Researcher: The target is a DNA primase/polymerase bifunctional N-terminal domain-containing protein from Streptomyces.

Target sequence: MTVDEVPWWMHPGSVEVRIVAAGGWWDAVRVPLDPGTDALRNLGDETGAVIGDGFGGRLYWLIPPGSAADWELPQVRVLGRGCHVAIPPLHRVTRPGLYWRVSPSRDHEWTNTPRLHSALRTALLRGKPPTI

Starting binder: SELEDFIKKYKKATLTVDDGDDVTEYILENRAKGNILYMDVYDLNGEFLAKLSVALDESEIEEIVKNKELIIPIDGAKWIIDFGAVPQ

All structures and binding outcomes here are computed predictions, not laboratory measurements.

The first step is I74Q, in the binder's fifth strand. What happens?

Modeller: It is computed to be strongly unfavorable. Binder Ile74 rests against target Ile19 and His84, and with glutamine there the binder cannot be placed reliably. A polar amide probably suits this hydrophobic contact poorly. The starting binder remains the parent sequence.

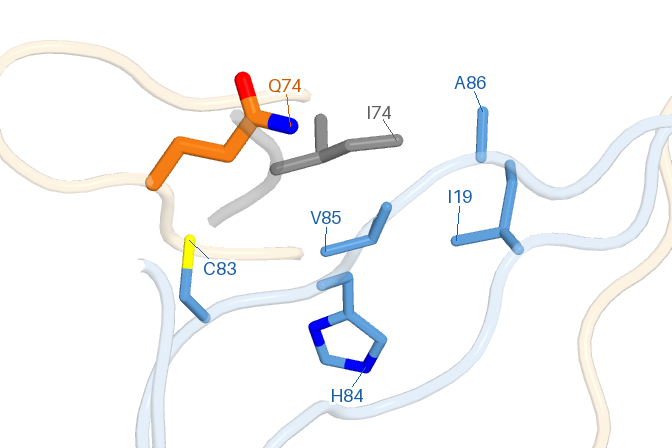
I74Q overlaid on the parent's pose near target Ile19 and His84, with the old side chain gray, the new one orange and target residues blue. Only one of the repeated predictions is pictured each time, with dashes for its possible hydrogen bonds; a bond that most other predictions lack is treated as absent in the text.

Researcher: What about V54I, in the fourth strand?

Modeller: This replacement is computed to be favorable, and it joins the parent sequence. Both valine and isoleucine contact target Ile19. Isoleucine keeps the branched shape that suits a strand, and its extra carbon may fill the space more fully.

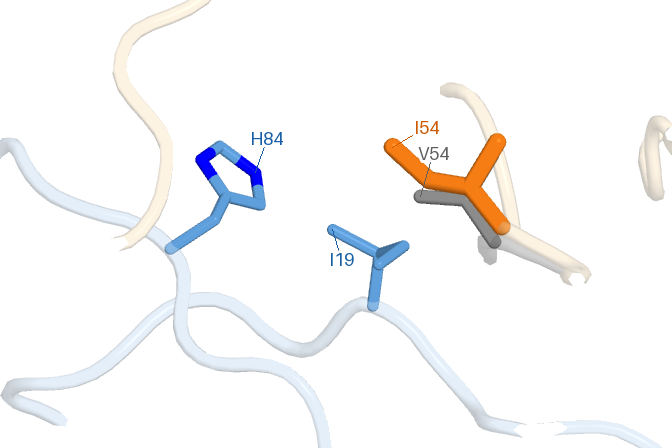
V54I beside target Ile19 and His84.

Researcher: How does V41K, in the third strand, fare?

Modeller: It is computed to be strongly favorable, so the parent sequence now carries V54I+V41K. Neither residue at position 41 has a lasting target contact, so the effect seems indirect. Binder Asp19 gains a salt bridge to target Arg58, and binder Ser53 a hydrogen bond to target Glu16. Binder Asp75 gains contact with target Val85 but loses its salt bridge to Arg30 and hydrogen bond to Tyr60, while binder Tyr38 loosens against target Glu16. How lysine brings this about is unclear.

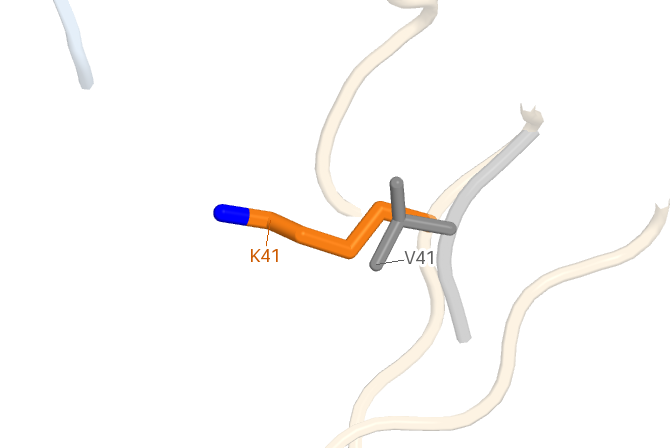
V41K, with no target residue near enough to draw.

Researcher: And L52I, in the fourth strand?

Modeller: That step is computed to be unfavorable. Binder Leu52 reaches both Val17 and Ile19 of the target, whereas isoleucine reaches only Ile19. The two are equal in size, so the position of the branch probably matters.

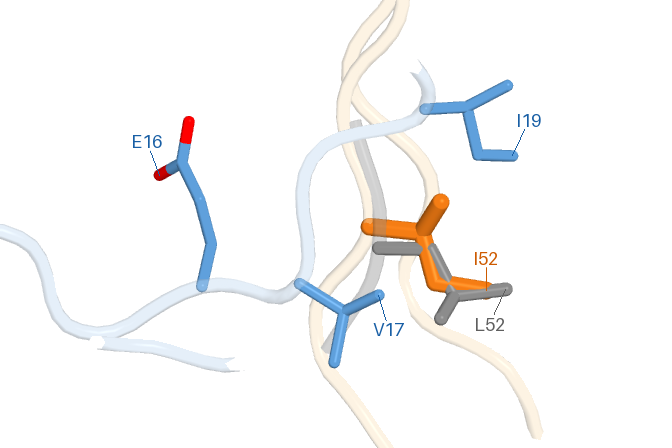
L52I with target Glu16, Val17 and Ile19.

Researcher: What does L52R do at the same position?

Modeller: Arginine is computed to be strongly unfavorable. It still lies against target Val17 and Ile19, though neighboring binder Ser53 loses its packing with target Glu16. The likely cost is a charge placed against hydrophobic side chains.

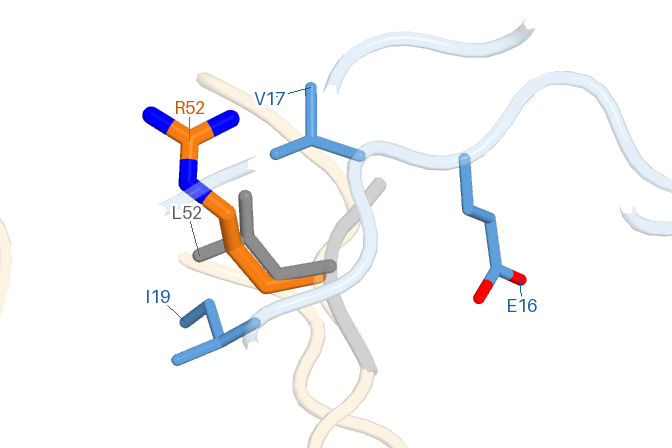
L52R with target Glu16, Val17 and Ile19.

Researcher: How about D19T, in a binder loop?

Modeller: The change is computed to be unfavorable. Binder Asp19 forms a salt bridge with target Arg58, while neutral threonine finds no stable partner on the target. The hydrogen bond from binder Ser53 to target Glu16 also disappears.

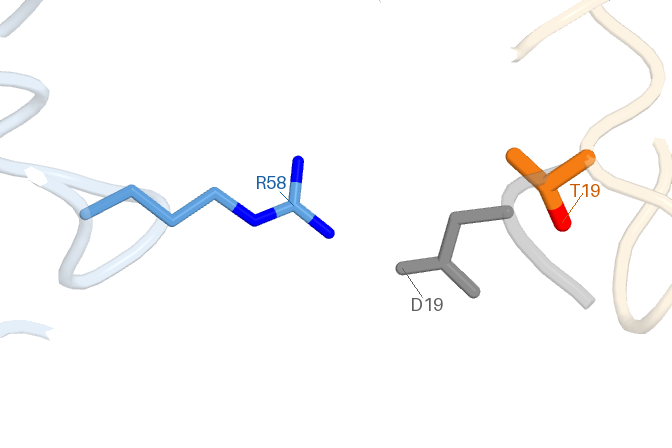
D19T near target Arg58.

Researcher: What comes of K51D, in the fourth strand?

Modeller: It is computed to be highly unfavorable, leaving no dependable binding arrangement. Binder Lys51 lies against target Glu16 and pairs its backbone with that of target Val17. Aspartate plausibly repels the glutamate, disturbing the pairing of the strands.

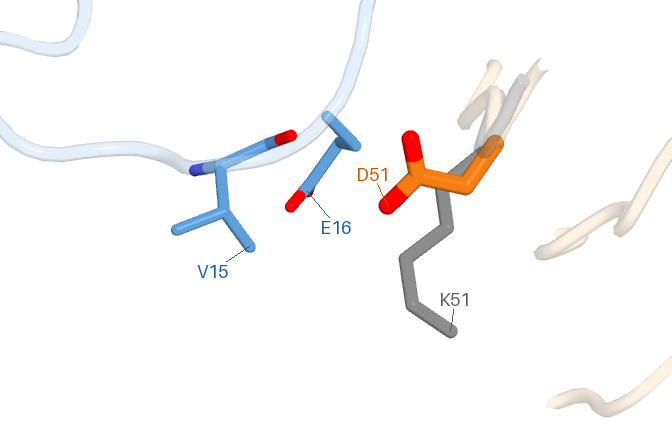
K51D overlaid on the parent's pose, beside target Val15 and Glu16.

Researcher: And E60M, in the second helix?

Modeller: This one is computed to be neutral, and the parent sequence keeps Glu60. Either side chain only grazes target His84, so there seems little to gain or lose.

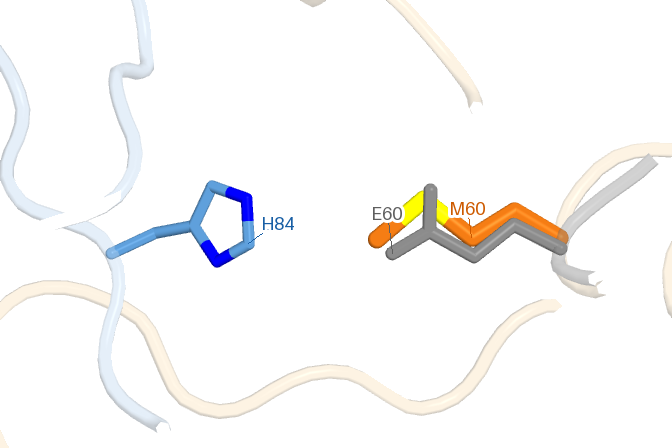
E60M near target His84.

Researcher: What happens with W79I, in the sixth strand?

Modeller: The replacement is computed to be unfavorable. Binder Trp79 leans on target Ile19, which the smaller isoleucine apparently cannot reach. Other contacts shift too: binder Ile74 gains target Val85, for example, but the salt bridge to target Arg58 and the hydrogen bond to target Glu16 are lost.

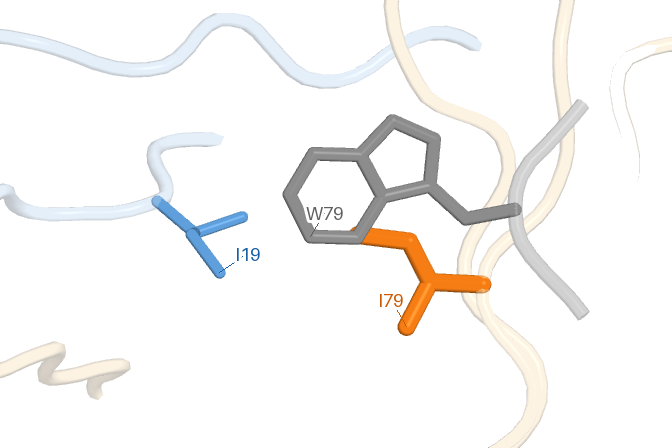
W79I beside target Ile19.

Researcher: Back in the loop, how does D19N compare?

Modeller: Asparagine is computed to be unfavorable. It has nearly the shape of aspartate, yet loses the salt bridge to target Arg58 and makes no lasting contact instead. Together with D19T, this suggests that the negative charge is what counts.

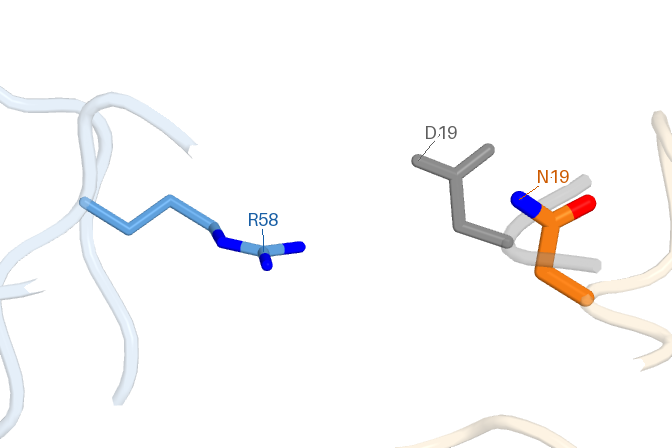
D19N near target Arg58.

Researcher: What about S53Q, in the fourth strand?

Modeller: It is computed to be unfavorable. The backbone hydrogen bonds to target Val17 and Ile19 survive, but the side chain switches partners. Serine touches and hydrogen-bonds to target Glu16, whereas the longer glutamine does both with target Arg18. That appears to be a poor trade, perhaps because a flexible side chain costs more to hold still.

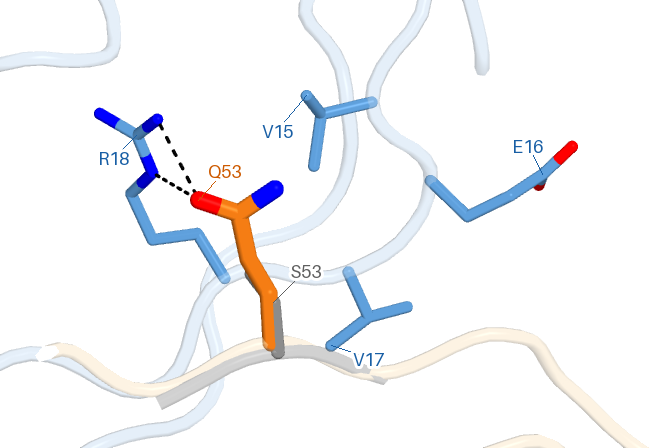
S53Q with target Glu16, Val17 and Arg18.

Researcher: And G76Y, in the loop after the fifth strand?

Modeller: That is computed to be very unfavorable. Binder Gly76 makes a backbone hydrogen bond to target Arg77, and with tyrosine the binder's placement becomes uncertain. The loop may need glycine's backbone freedom, or may lack room for a ring.

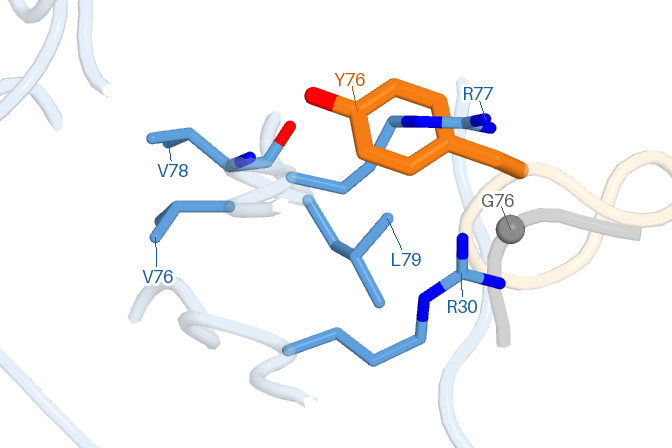
G76Y overlaid on the parent's pose, near target Arg30, Arg77 and Leu79.

Researcher: Next door in the sixth strand, what does A77Q do?

Modeller: Glutamine here is computed to be strongly unfavorable. Binder Ala77 just brushes target Arg30, and glutamine adds only a glancing contact with target Arg58. Binder Ser53 loses its hydrogen bond to target Glu16, but these small changes do not explain so large a penalty.

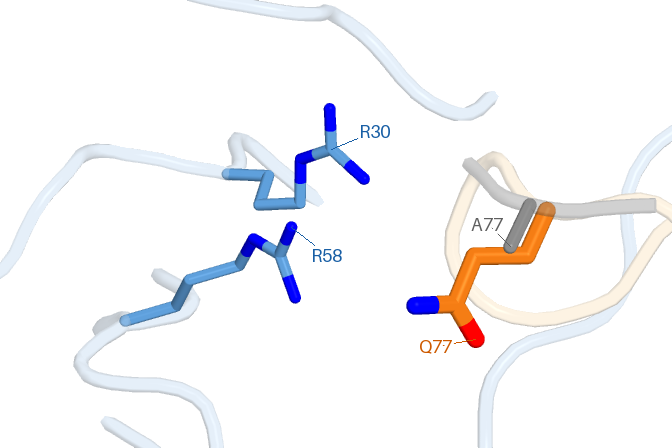
A77Q near target Arg30 and Arg58.

Researcher: How does the loop replacement D75W turn out?

Modeller: It is computed to be highly unfavorable. Tryptophan keeps the hydrogen bonds to target Arg30, His84 and Ala86 and the contacts with Tyr60 and Val85, and adds target Ala28, Ile51 and Leu79. Meanwhile binder Ile74 gains target Val85, and binder Ile72 loses target His84. Despite the wider contact, the bulky ring may strain the fit, and it removes a negative charge near target arginines.

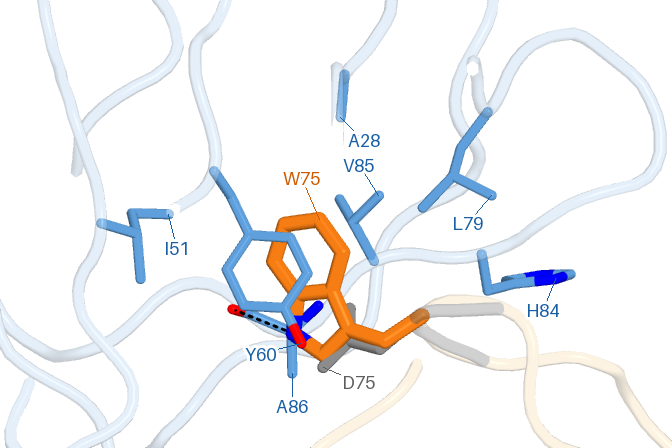
D75W among target Ala28, Ile51, Tyr60, Leu79 and Val85.

Researcher: What about Y38R, in the third strand?

Modeller: This step is computed to be strongly unfavorable, and no well-defined complex emerges. Binder Tyr38 only skims target Glu16 in the parent sequence, so its contacts do not account for the result. The ring might instead support the binder's own fold.

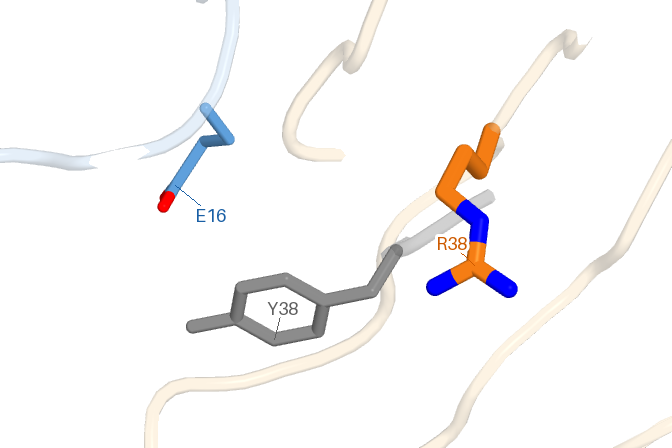
Y38R overlaid on the parent's pose, near target Glu16.

Researcher: Returning to the fifth strand, what does I74G give?

Modeller: Glycine is computed to be very unfavorable. The side-chain contacts with target Ile19 and His84 vanish, and binder Asp75 loses target Tyr60 and Val85. New salt bridges from binder Asp21 to target Arg30 and Arg58 do not compensate. As with I74Q, the inference is that this position needs hydrophobic bulk.

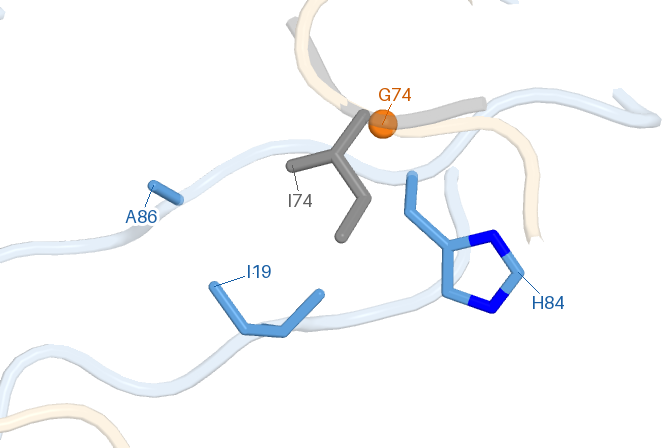
I74G with target Ile19, His84 and Ala86.

Researcher: And I54E, in the fourth strand?

Modeller: It is computed to be strongly unfavorable. Glutamate still meets target Ile19, while binder Ser53 loses its hydrogen bond to target Glu16. Partly burying a carboxylate is probably costly where valine and isoleucine offer a nonpolar surface.

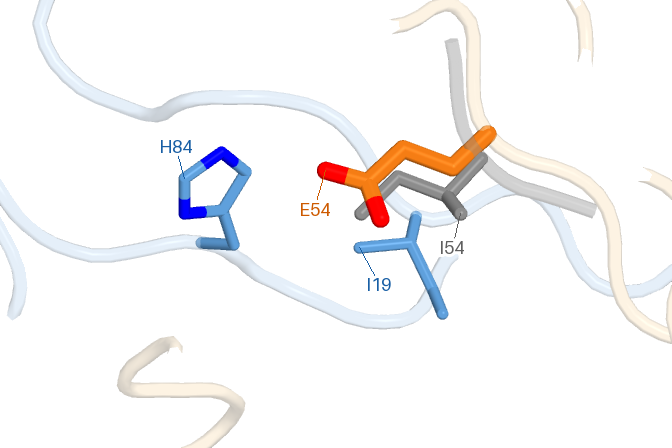
I54E beside target Ile19 and His84.

Researcher: What does E60Q do in the second helix?

Modeller: The replacement is computed to make little difference, and the parent sequence stays. Glutamine, like glutamate and methionine, makes only marginal contact with target His84, which suggests a tolerant position.

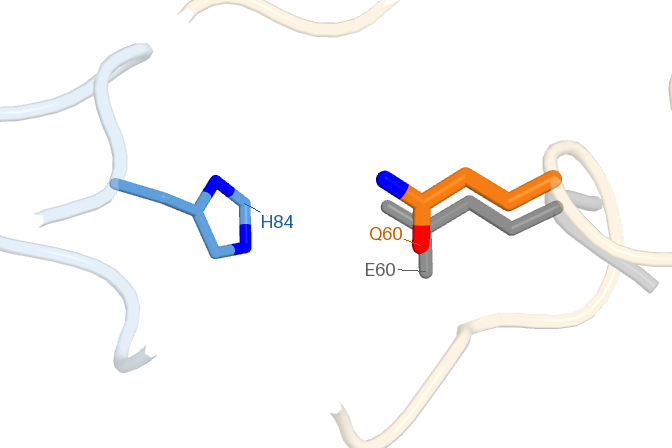
E60Q near target His84.

Researcher: Which design is best overall, and what does this target want from a binder?

Modeller: The best carries V54I+V41K and is computed to be much more favorable than the start.

Final binder: SELEDFIKKYKKATLTVDDGDDVTEYILENRAKGNILYMDKYDLNGEFLAKLSIALDESEIEEIVKNKELIIPIDGAKWIIDFGAVPQ

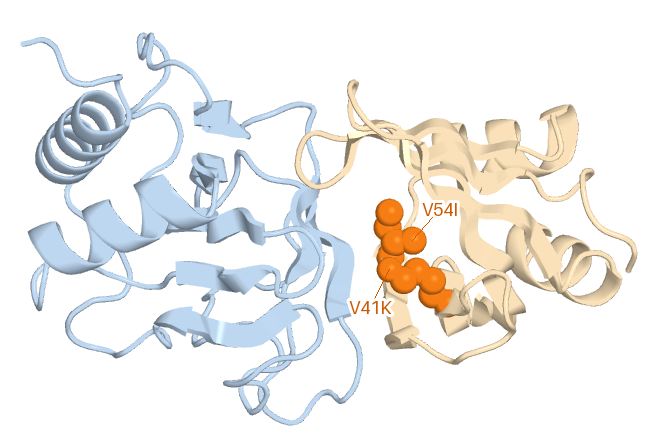
The final complex, with the target pale blue, the binder pale orange and the V54I+V41K side chains as orange spheres.

The predictions favor backbone pairing at two places: binder Lys51 and Ser53 with target Val17 and Ile19, and binder Pro73 and Asp75 with target His84. They favor a hydrophobic cluster around target Ile19, made of binder Leu52, Ile54, Ile74 and Trp79. Around that cluster, they prefer binder Lys51 and a small hydrogen-bonding Ser53 beside target Glu16, and a negative binder Asp19 facing target Arg58. Binder Asp75, Gly76 and Ala77 are best kept compact. Binder Lys41 and Tyr38 are preferred despite little or no direct contact, while position 60 accepts the alternatives tried.

For predicted binding, avoid putting charged, polar or smaller side chains in the hydrophobic cluster, an acid at binder position 51, a neutral residue at 19, or bulk at 75 to 77.